# Side-chain swaps in a nanobody against phosphoribosylaminoimidazole carboxylase

The surface covered by this nanobody lay on the ATPase subunit of phosphoribosylaminoimidazole carboxylase from Epsilonproteobacteria, possibly a single domain of it. The site combined strands bearing aromatic and polar side chains with an adjoining acidic loop.

Target sequence: MKNSNLFEIEQLPQIDSEIFETLIKHKNVTVKKIISNTLKTPQTFVQEEDEFVVLLKGCAKIEINGEIKKLKAGDWLFIPANTTHTLIKTKKTAVWLAVYIY

Starting nanobody: QVQLVESGGGSVQAGGSLRLSCAASGNVSILNFLGWFRQGPGKEREGVASIGTRSGNPYYTDSVKGRFTISQDNAKNTIYLQMNSLKPEDTAMYFCAGQSGPRRNLFNPQYFDYWGRGTQVTVSS

Predicted starting complex, target first:
Amino acid sequence: MKNSNLFEIEQLPQIDSEIFETLIKHKNVTVKKIISNTLKTPQTFVQEEDEFVVLLKGCAKIEINGEIKKLKAGDWLFIPANTTHTLIKTKKTAVWLAVYIY
Amino acid sequence: QVQLVESGGGSVQAGGSLRLSCAASGNVSILNFLGWFRQGPGKEREGVASIGTRSGNPYYTDSVKGRFTISQDNAKNTIYLQMNSLKPEDTAMYFCAGQSGPRRNLFNPQYFDYWGRGTQVTVSS
Repeated sequence: MKNSNLFEIEQLPQIDSEIFETLIKHKNVTVKKIISNTLKTPQTFVQEEDEFVVLLKGCAKIEINGEIKKLKAGDWLFIPANTTHTLIKTKKTAVWLAVYIY
Repeated sequence: QVQLVESGGGSVQAGGSLRLSCAASGNVSILNFLGWFRQGPGKEREGVASIGTRSGNPYYTDSVKGRFTISQDNAKNTIYLQMNSLKPEDTAMYFCAGQSGPRRNLFNPQYFDYWGRGTQVTVSS
């Protein structure tokens, strides 16, 4: 018998990288767990979907629309479709829950 | 299963132009983002340009902005890279790559799941 827990890390990605796990893919919604291990190289993303994302563990720095946002565990963002955003860095291991709505 | 096949590579003098093509086949409907990467001798693979397949929005690295144009023909499941004002520094193997799913990194190769074999571009001085 096993429990599903967002904080459980089965495999830690290498430093300066991320791994992704799709938790739910249902109709127009995709839910992913993202683990970022000490990101130091800025990563720029864009989605054609709307995105709600919450930081569950760790700290992160993100640039959106020219504004830098510093996130701690519990903080969330809504990123509208087709909005470029840059994940500048994360502290240690960051765990995210992301919901994409199309 | 998705296949990506590049064409249009070759040799050209500095200041010249080339147009690369990348034809996608197989289960192409899963591709949400396509792009071009390049790898020069002794260098790491780097992003060049990318495009959202639904939005049509193009993205460019600073080193090629203004000189290269990415475009798509959805009817043919093909993207193009028009390369103008070529420099010897543009000499590289050029790869077509694709992402599926909602998360799209503009230029980091670790985020692209599908890759072509590459086509060589050589720019002589």

Residues are numbered sequentially along each chain, without an antibody scheme. The nanobody's CDR3 lay along target residues Q43 to V46 and reached E18 and F20, while CDR2 faced the loop around target E48. Every structure and every effect on binding was computed rather than measured. Each mutant was compared with the incumbent, the best design up to that point.

## T53I

The CDR2 swap T53I gave a poorer predicted binder. Threonine had only grazed target E48, whereas isoleucine hydrogen-bonded to it through the backbone. Binder P102 lost touch with target T30, though these small changes did not clearly explain the decline.

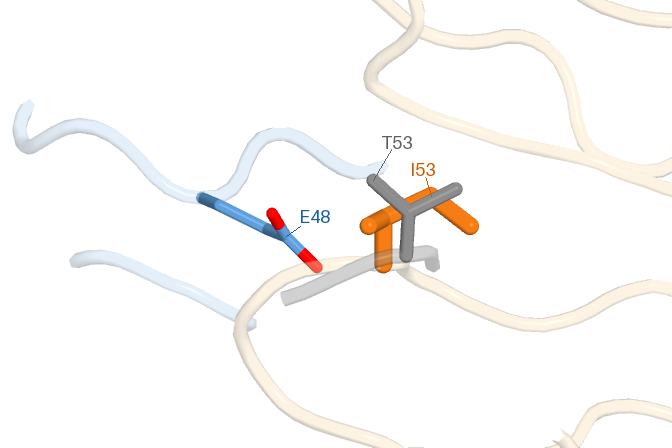
T53I beside target E48, with the old side chain in gray, the new in orange and the target in blue. In every panel, a dashed line is a polar contact in that particular model; the text follows the consensus of the predictions, so the two can differ.

## R54F

With R54F, also in CDR2, the nanobody became a far poorer predicted binder. Arginine had formed a salt bridge with target E49, made a backbone hydrogen bond to E48, and rested against target E48 and Y102. The mutant could not be placed reliably, perhaps because phenylalanine offered the acidic loop no positive charge.

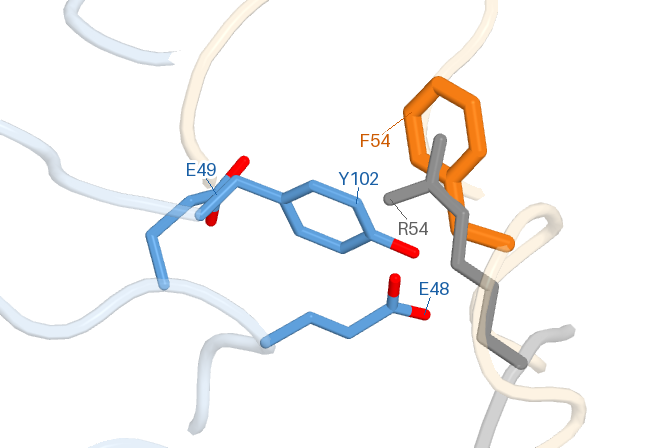
R54F with target E48, E49 and Y102.

## R103G

R103G, in CDR3, made a poorer predicted binder. Arginine had paired with target E18 while lying against F20, I34 and F45. Glycine could supply neither the charge nor the long stem, which may explain why the mutant's position on the target was uncertain.

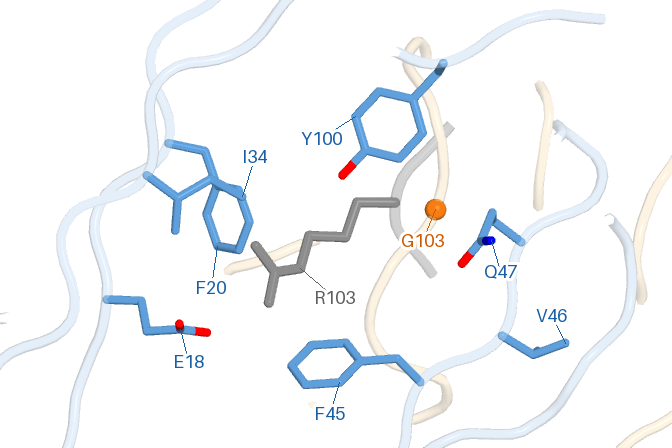
R103G among target residues including E18, F20, I34 and F45.

## P102I

A better predicted binder came from P102I in CDR3. Isoleucine kept proline's contacts with target T30, K32 and Y100 and also reached E49. Its branched hydrocarbon chain probably covered this patch more fully, and the mutant became the incumbent.

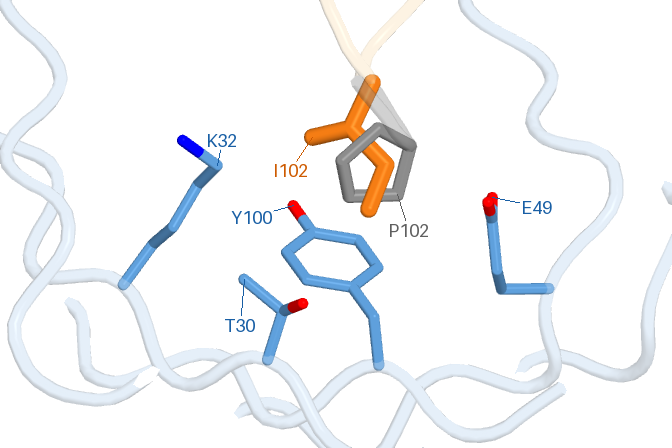
P102I with target T30, K32, E49 and Y100.

## P58T

The P58T mutant was about as good a predicted binder as the incumbent. Neither residue at this CDR2 position made lasting contact with the target. Binder S55 lost its side-chain hydrogen bond and packing with target E48 at little apparent cost. Proline stayed.

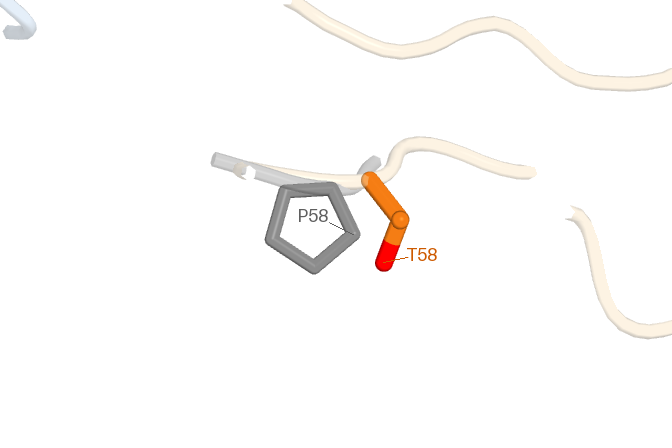
P58T, with no target residue near enough to be drawn.

## L106W

L106W produced a far poorer predicted binder. This CDR3 leucine had nestled against target T44 and V46, with a hydrogen bond joining its backbone to that of T44. No dependable arrangement emerged for the mutant, suggesting that tryptophan was too bulky to sit so close to the strand.

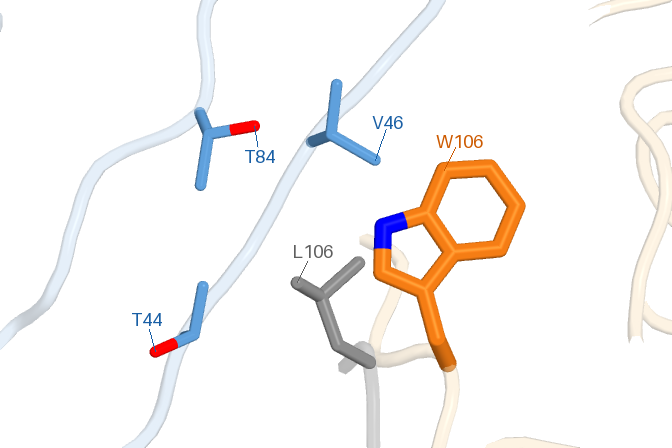
L106W with target T44, V46 and T84.

## R104A

R104A, in CDR3, yielded neither a better nor a poorer predicted binder. Alanine kept the bond to the backbone of target V46 but gave up packing against V46 and salt bridges with E48 and E49. Binder I102 gained target Q47, and binder R103 lost I34. The salt bridges apparently brought little net benefit, but the swap was not kept.

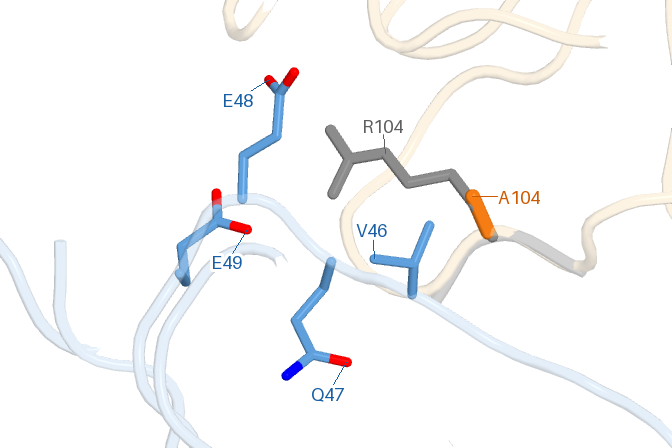
R104A along target V46, Q47, E48 and E49.

## G52S

After G52S in CDR2, the nanobody was a comparable predicted binder. Serine hydrogen-bonded to target E48, which glycine had only brushed, while binder S55 stopped leaning on that glutamate. Gain and loss may have cancelled, and glycine remained.

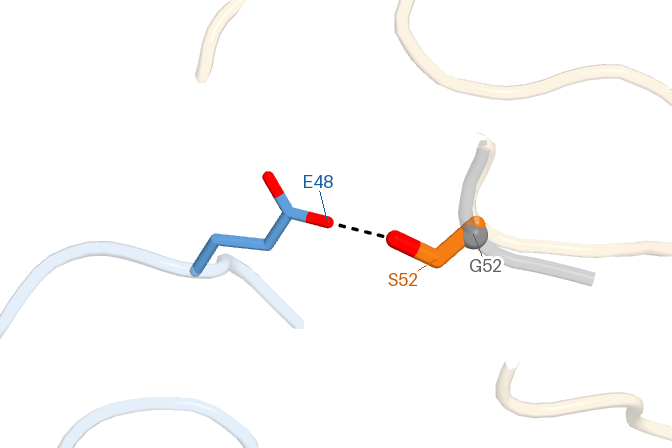
G52S beside target E48.

## I102T

The I102T mutant was a poorer predicted binder. Threonine still met target E49 and Y100 but lost T30 and K32. Both proline and isoleucine had reached those residues, so the small, polar side chain probably covered too little of the patch.

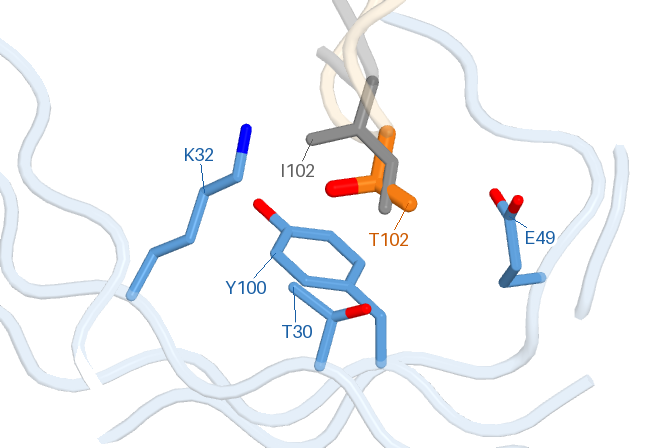
I102T with target T30, K32, E49 and Y100.

## R54Y

Swapping in tyrosine, R54Y, gave a far poorer predicted binder. The ring lay against target E48, but the salt bridge and backbone hydrogen bond that arginine made there in the incumbent were gone. Binder R104 also lost its pairing with E48. As with phenylalanine, a neutral ring seemed unable to replace the positive charge.

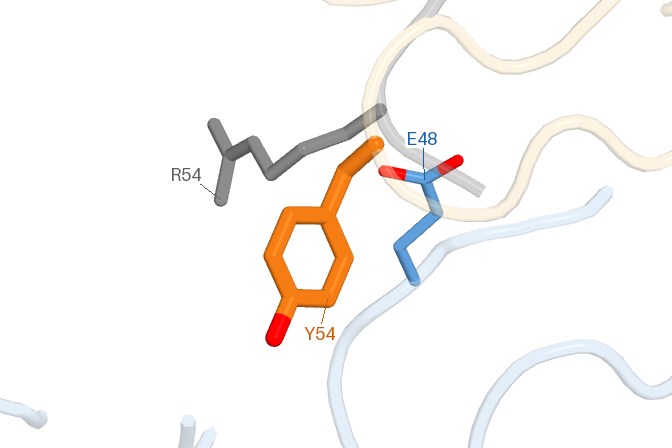
R54Y beside target E48.

## L106I

L106I resulted in a poorer predicted binder. Isoleucine preserved the backbone bond to target T44 and the contact with V46, but no longer packed against T44. Elsewhere, binder R54 gained a salt bridge to target E49 and binder R104 lost its bridge to E48. Since these isomers share a volume, shape probably mattered as well as size.

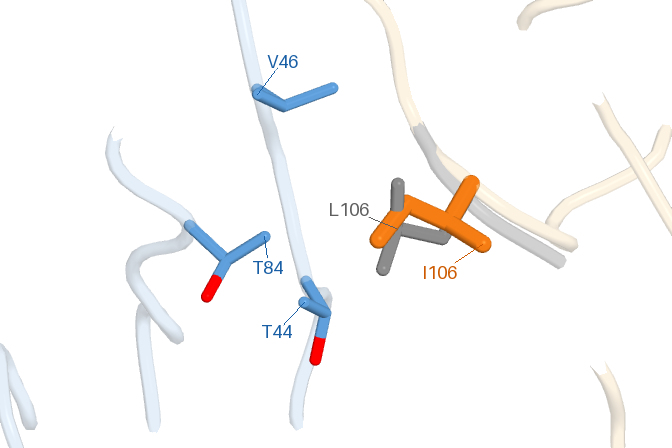
L106I with target T44, V46 and T84.

## Y111Q

The CDR3 swap Y111Q made a far poorer predicted binder. Tyrosine had hydrogen-bonded to target E18 and pressed against F20 and F45. Glutamine can form hydrogen bonds but has no ring, a possible reason why the mutant could not be positioned with confidence.

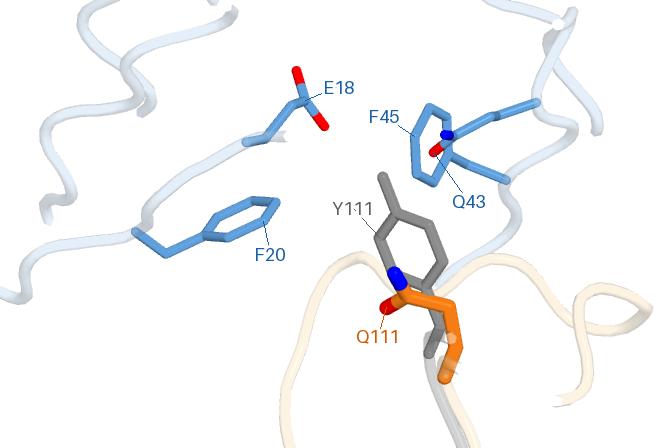
Y111Q with target E18, F20, Q43 and F45.

## G52N

With G52N, the nanobody was a poorer predicted binder. Like serine, asparagine added a hydrogen bond to target E48, but this time binder S55 lost both its hydrogen bonding and its packing there. The larger side chain may have crowded S55 away.

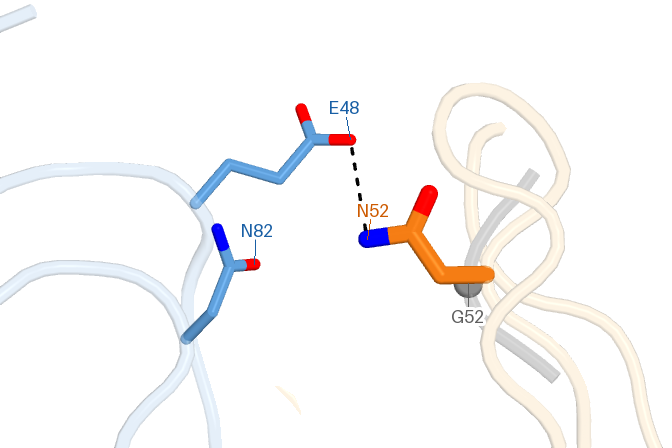
G52N with target E48 and N82.

## N108S

N108S, in CDR3, left an essentially equivalent predicted binder. Serine retained the hydrogen bond to target Q43 without asparagine's packing against it, suggesting that a small polar group sufficed. The incumbent kept asparagine.

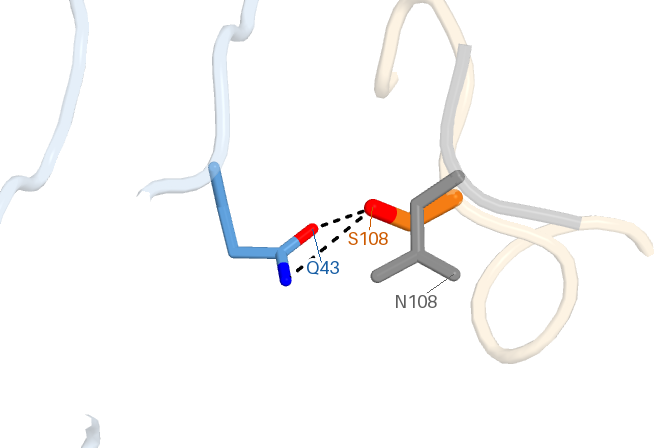
N108S beside target Q43.

## R104Y

R104Y gave a far better predicted binder and became the incumbent. Tyrosine kept the backbone bond and packing with target V46 and gave up the salt bridges to E48 and E49, while binder R54 gained a bridge to E49. Alanine had also removed the charge without this benefit, so the ring itself probably helped, although the contacts did not account for so large a gain.

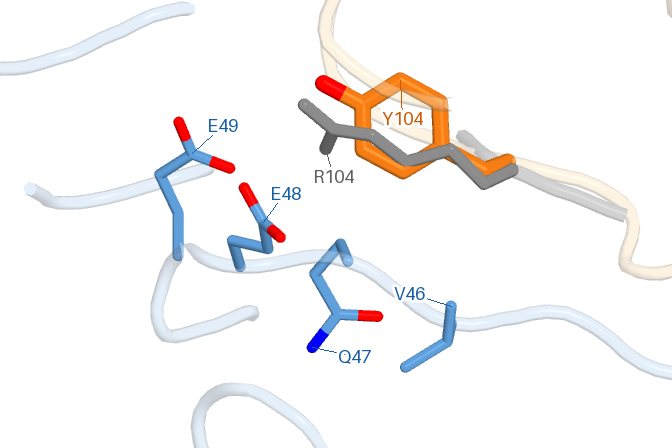
R104Y along target V46, Q47, E48 and E49.

## Y111E

A far poorer predicted binder resulted from Y111E. With tyrosine's bond to target E18 and its ring against F20 and F45 removed, the modelled complex was unreliable. Glutamate may have repelled E18, but neutral glutamine had also fared badly, pointing to the missing tyrosine as the shared problem.

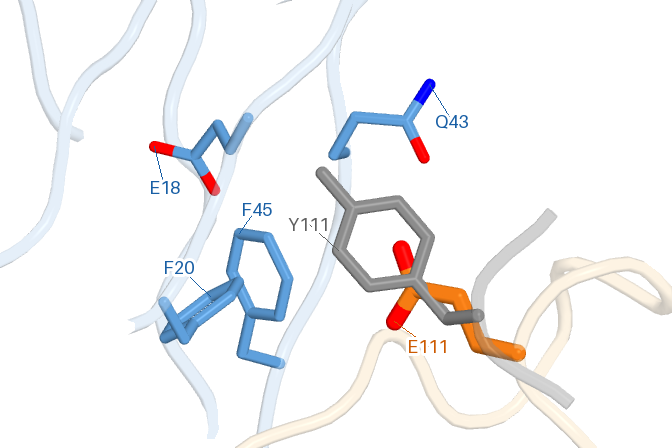
Y111E with target E18, F20, Q43 and F45.

## N105S

The CDR3 mutant N105S was a poorer predicted binder. Serine stayed against target F45 but lost asparagine's hydrogen bond to Q43, probably being too short. Binder R103 also lost target I34, and binder Y111 its bond to E18, suggesting that asparagine helped steady its neighbours.

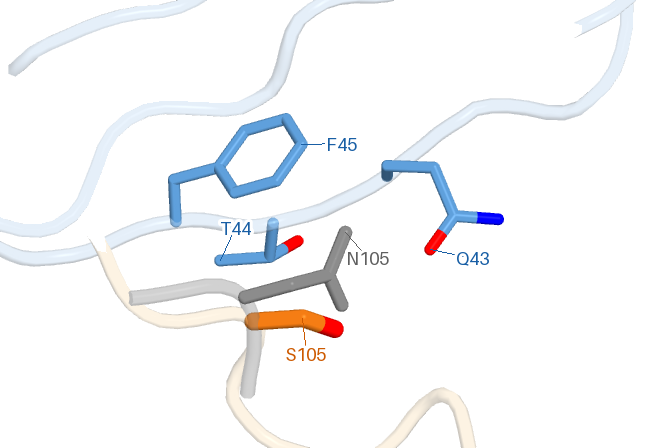
N105S with target Q43, T44 and F45.

## Y111L

Y111L made the nanobody a far poorer predicted binder. Leucine only skimmed target Q43 and F45, leaving E18 and F20 behind, and binder R103 lost I34. New hydrogen bonds from binder R54's backbone to target E48 and from binder N105 to the target T44 backbone did not compensate. Hydrophobicity alone apparently could not replace tyrosine.

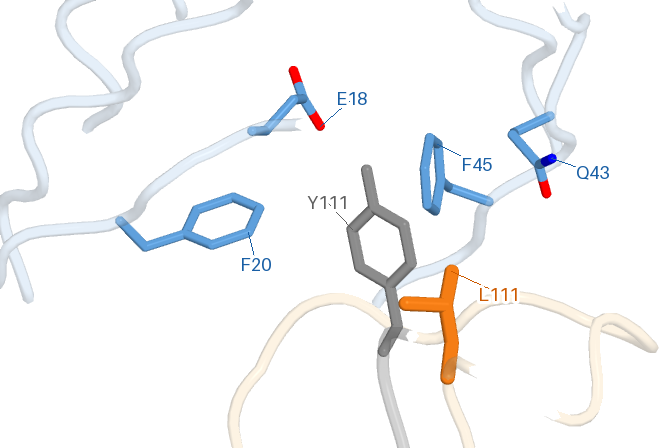
Y111L with target E18, F20, Q43 and F45.

## N32G

The CDR1 swap N32G produced a better predicted binder and was kept. Both asparagine and glycine had only marginal contact with target E48, but binder R54 regained its backbone hydrogen bond to that residue. The benefit was probably indirect, with glycine perhaps giving CDR2 room to settle.

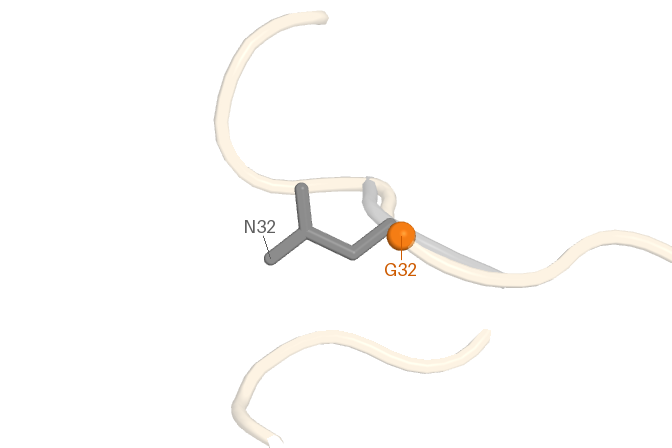
N32G, with no target residue close enough to be shown.

## The design with N32G, P102I and R104Y

The best design overall carried these three swaps. It was a far better predicted binder than the starting nanobody, and its interface was modelled with confidence.

Final nanobody: QVQLVESGGGSVQAGGSLRLSCAASGNVSILGFLGWFRQGPGKEREGVASIGTRSGNPYYTDSVKGRFTISQDNAKNTIYLQMNSLKPEDTAMYFCAGQSGIRYNLFNPQYFDYWGRGTQVTVSS

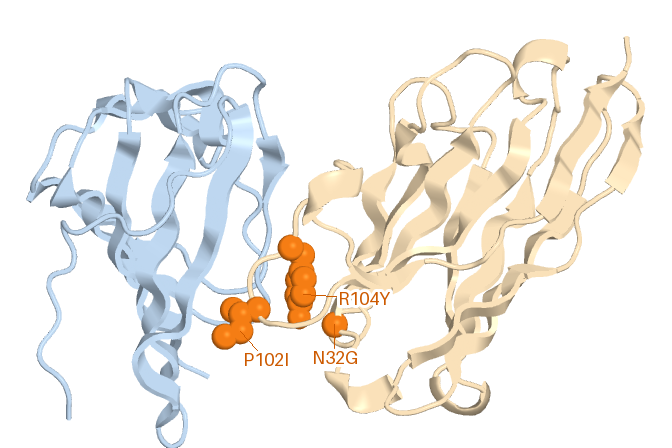
The final complex, with the target in pale blue, the binder in pale orange and the changed side chains as orange spheres.

## What this target wanted from a binder

The predictions favored a CDR3 whose backbone paired with target T44 and V46, using leucine at binder position 106 and tyrosine at 104. Around target E18, F20 and F45, they favored side chains combining a polar tip with a broad or long nonpolar body, namely binder Y111 and R103. Binder N105 supplied the reach to target Q43, while position 108 accepted asparagine or serine.

At the acidic loop, the predictions favored arginine at binder position 54, facing target E48 and E49, whereas positive charge at 104 was dispensable. Hydrophobic isoleucine at binder 102 suited target T30 and Y100, and glycine was preferred at binder 32.

Swaps to avoid, on these predictions, were aromatic rings at binder 54, non-aromatic replacements at 111, tryptophan or isoleucine at 106, and glycine at 103, threonine at 102 or serine at 105. Isoleucine at 53 and asparagine at 52 were also disfavored, even though each added a hydrogen bond to target E48.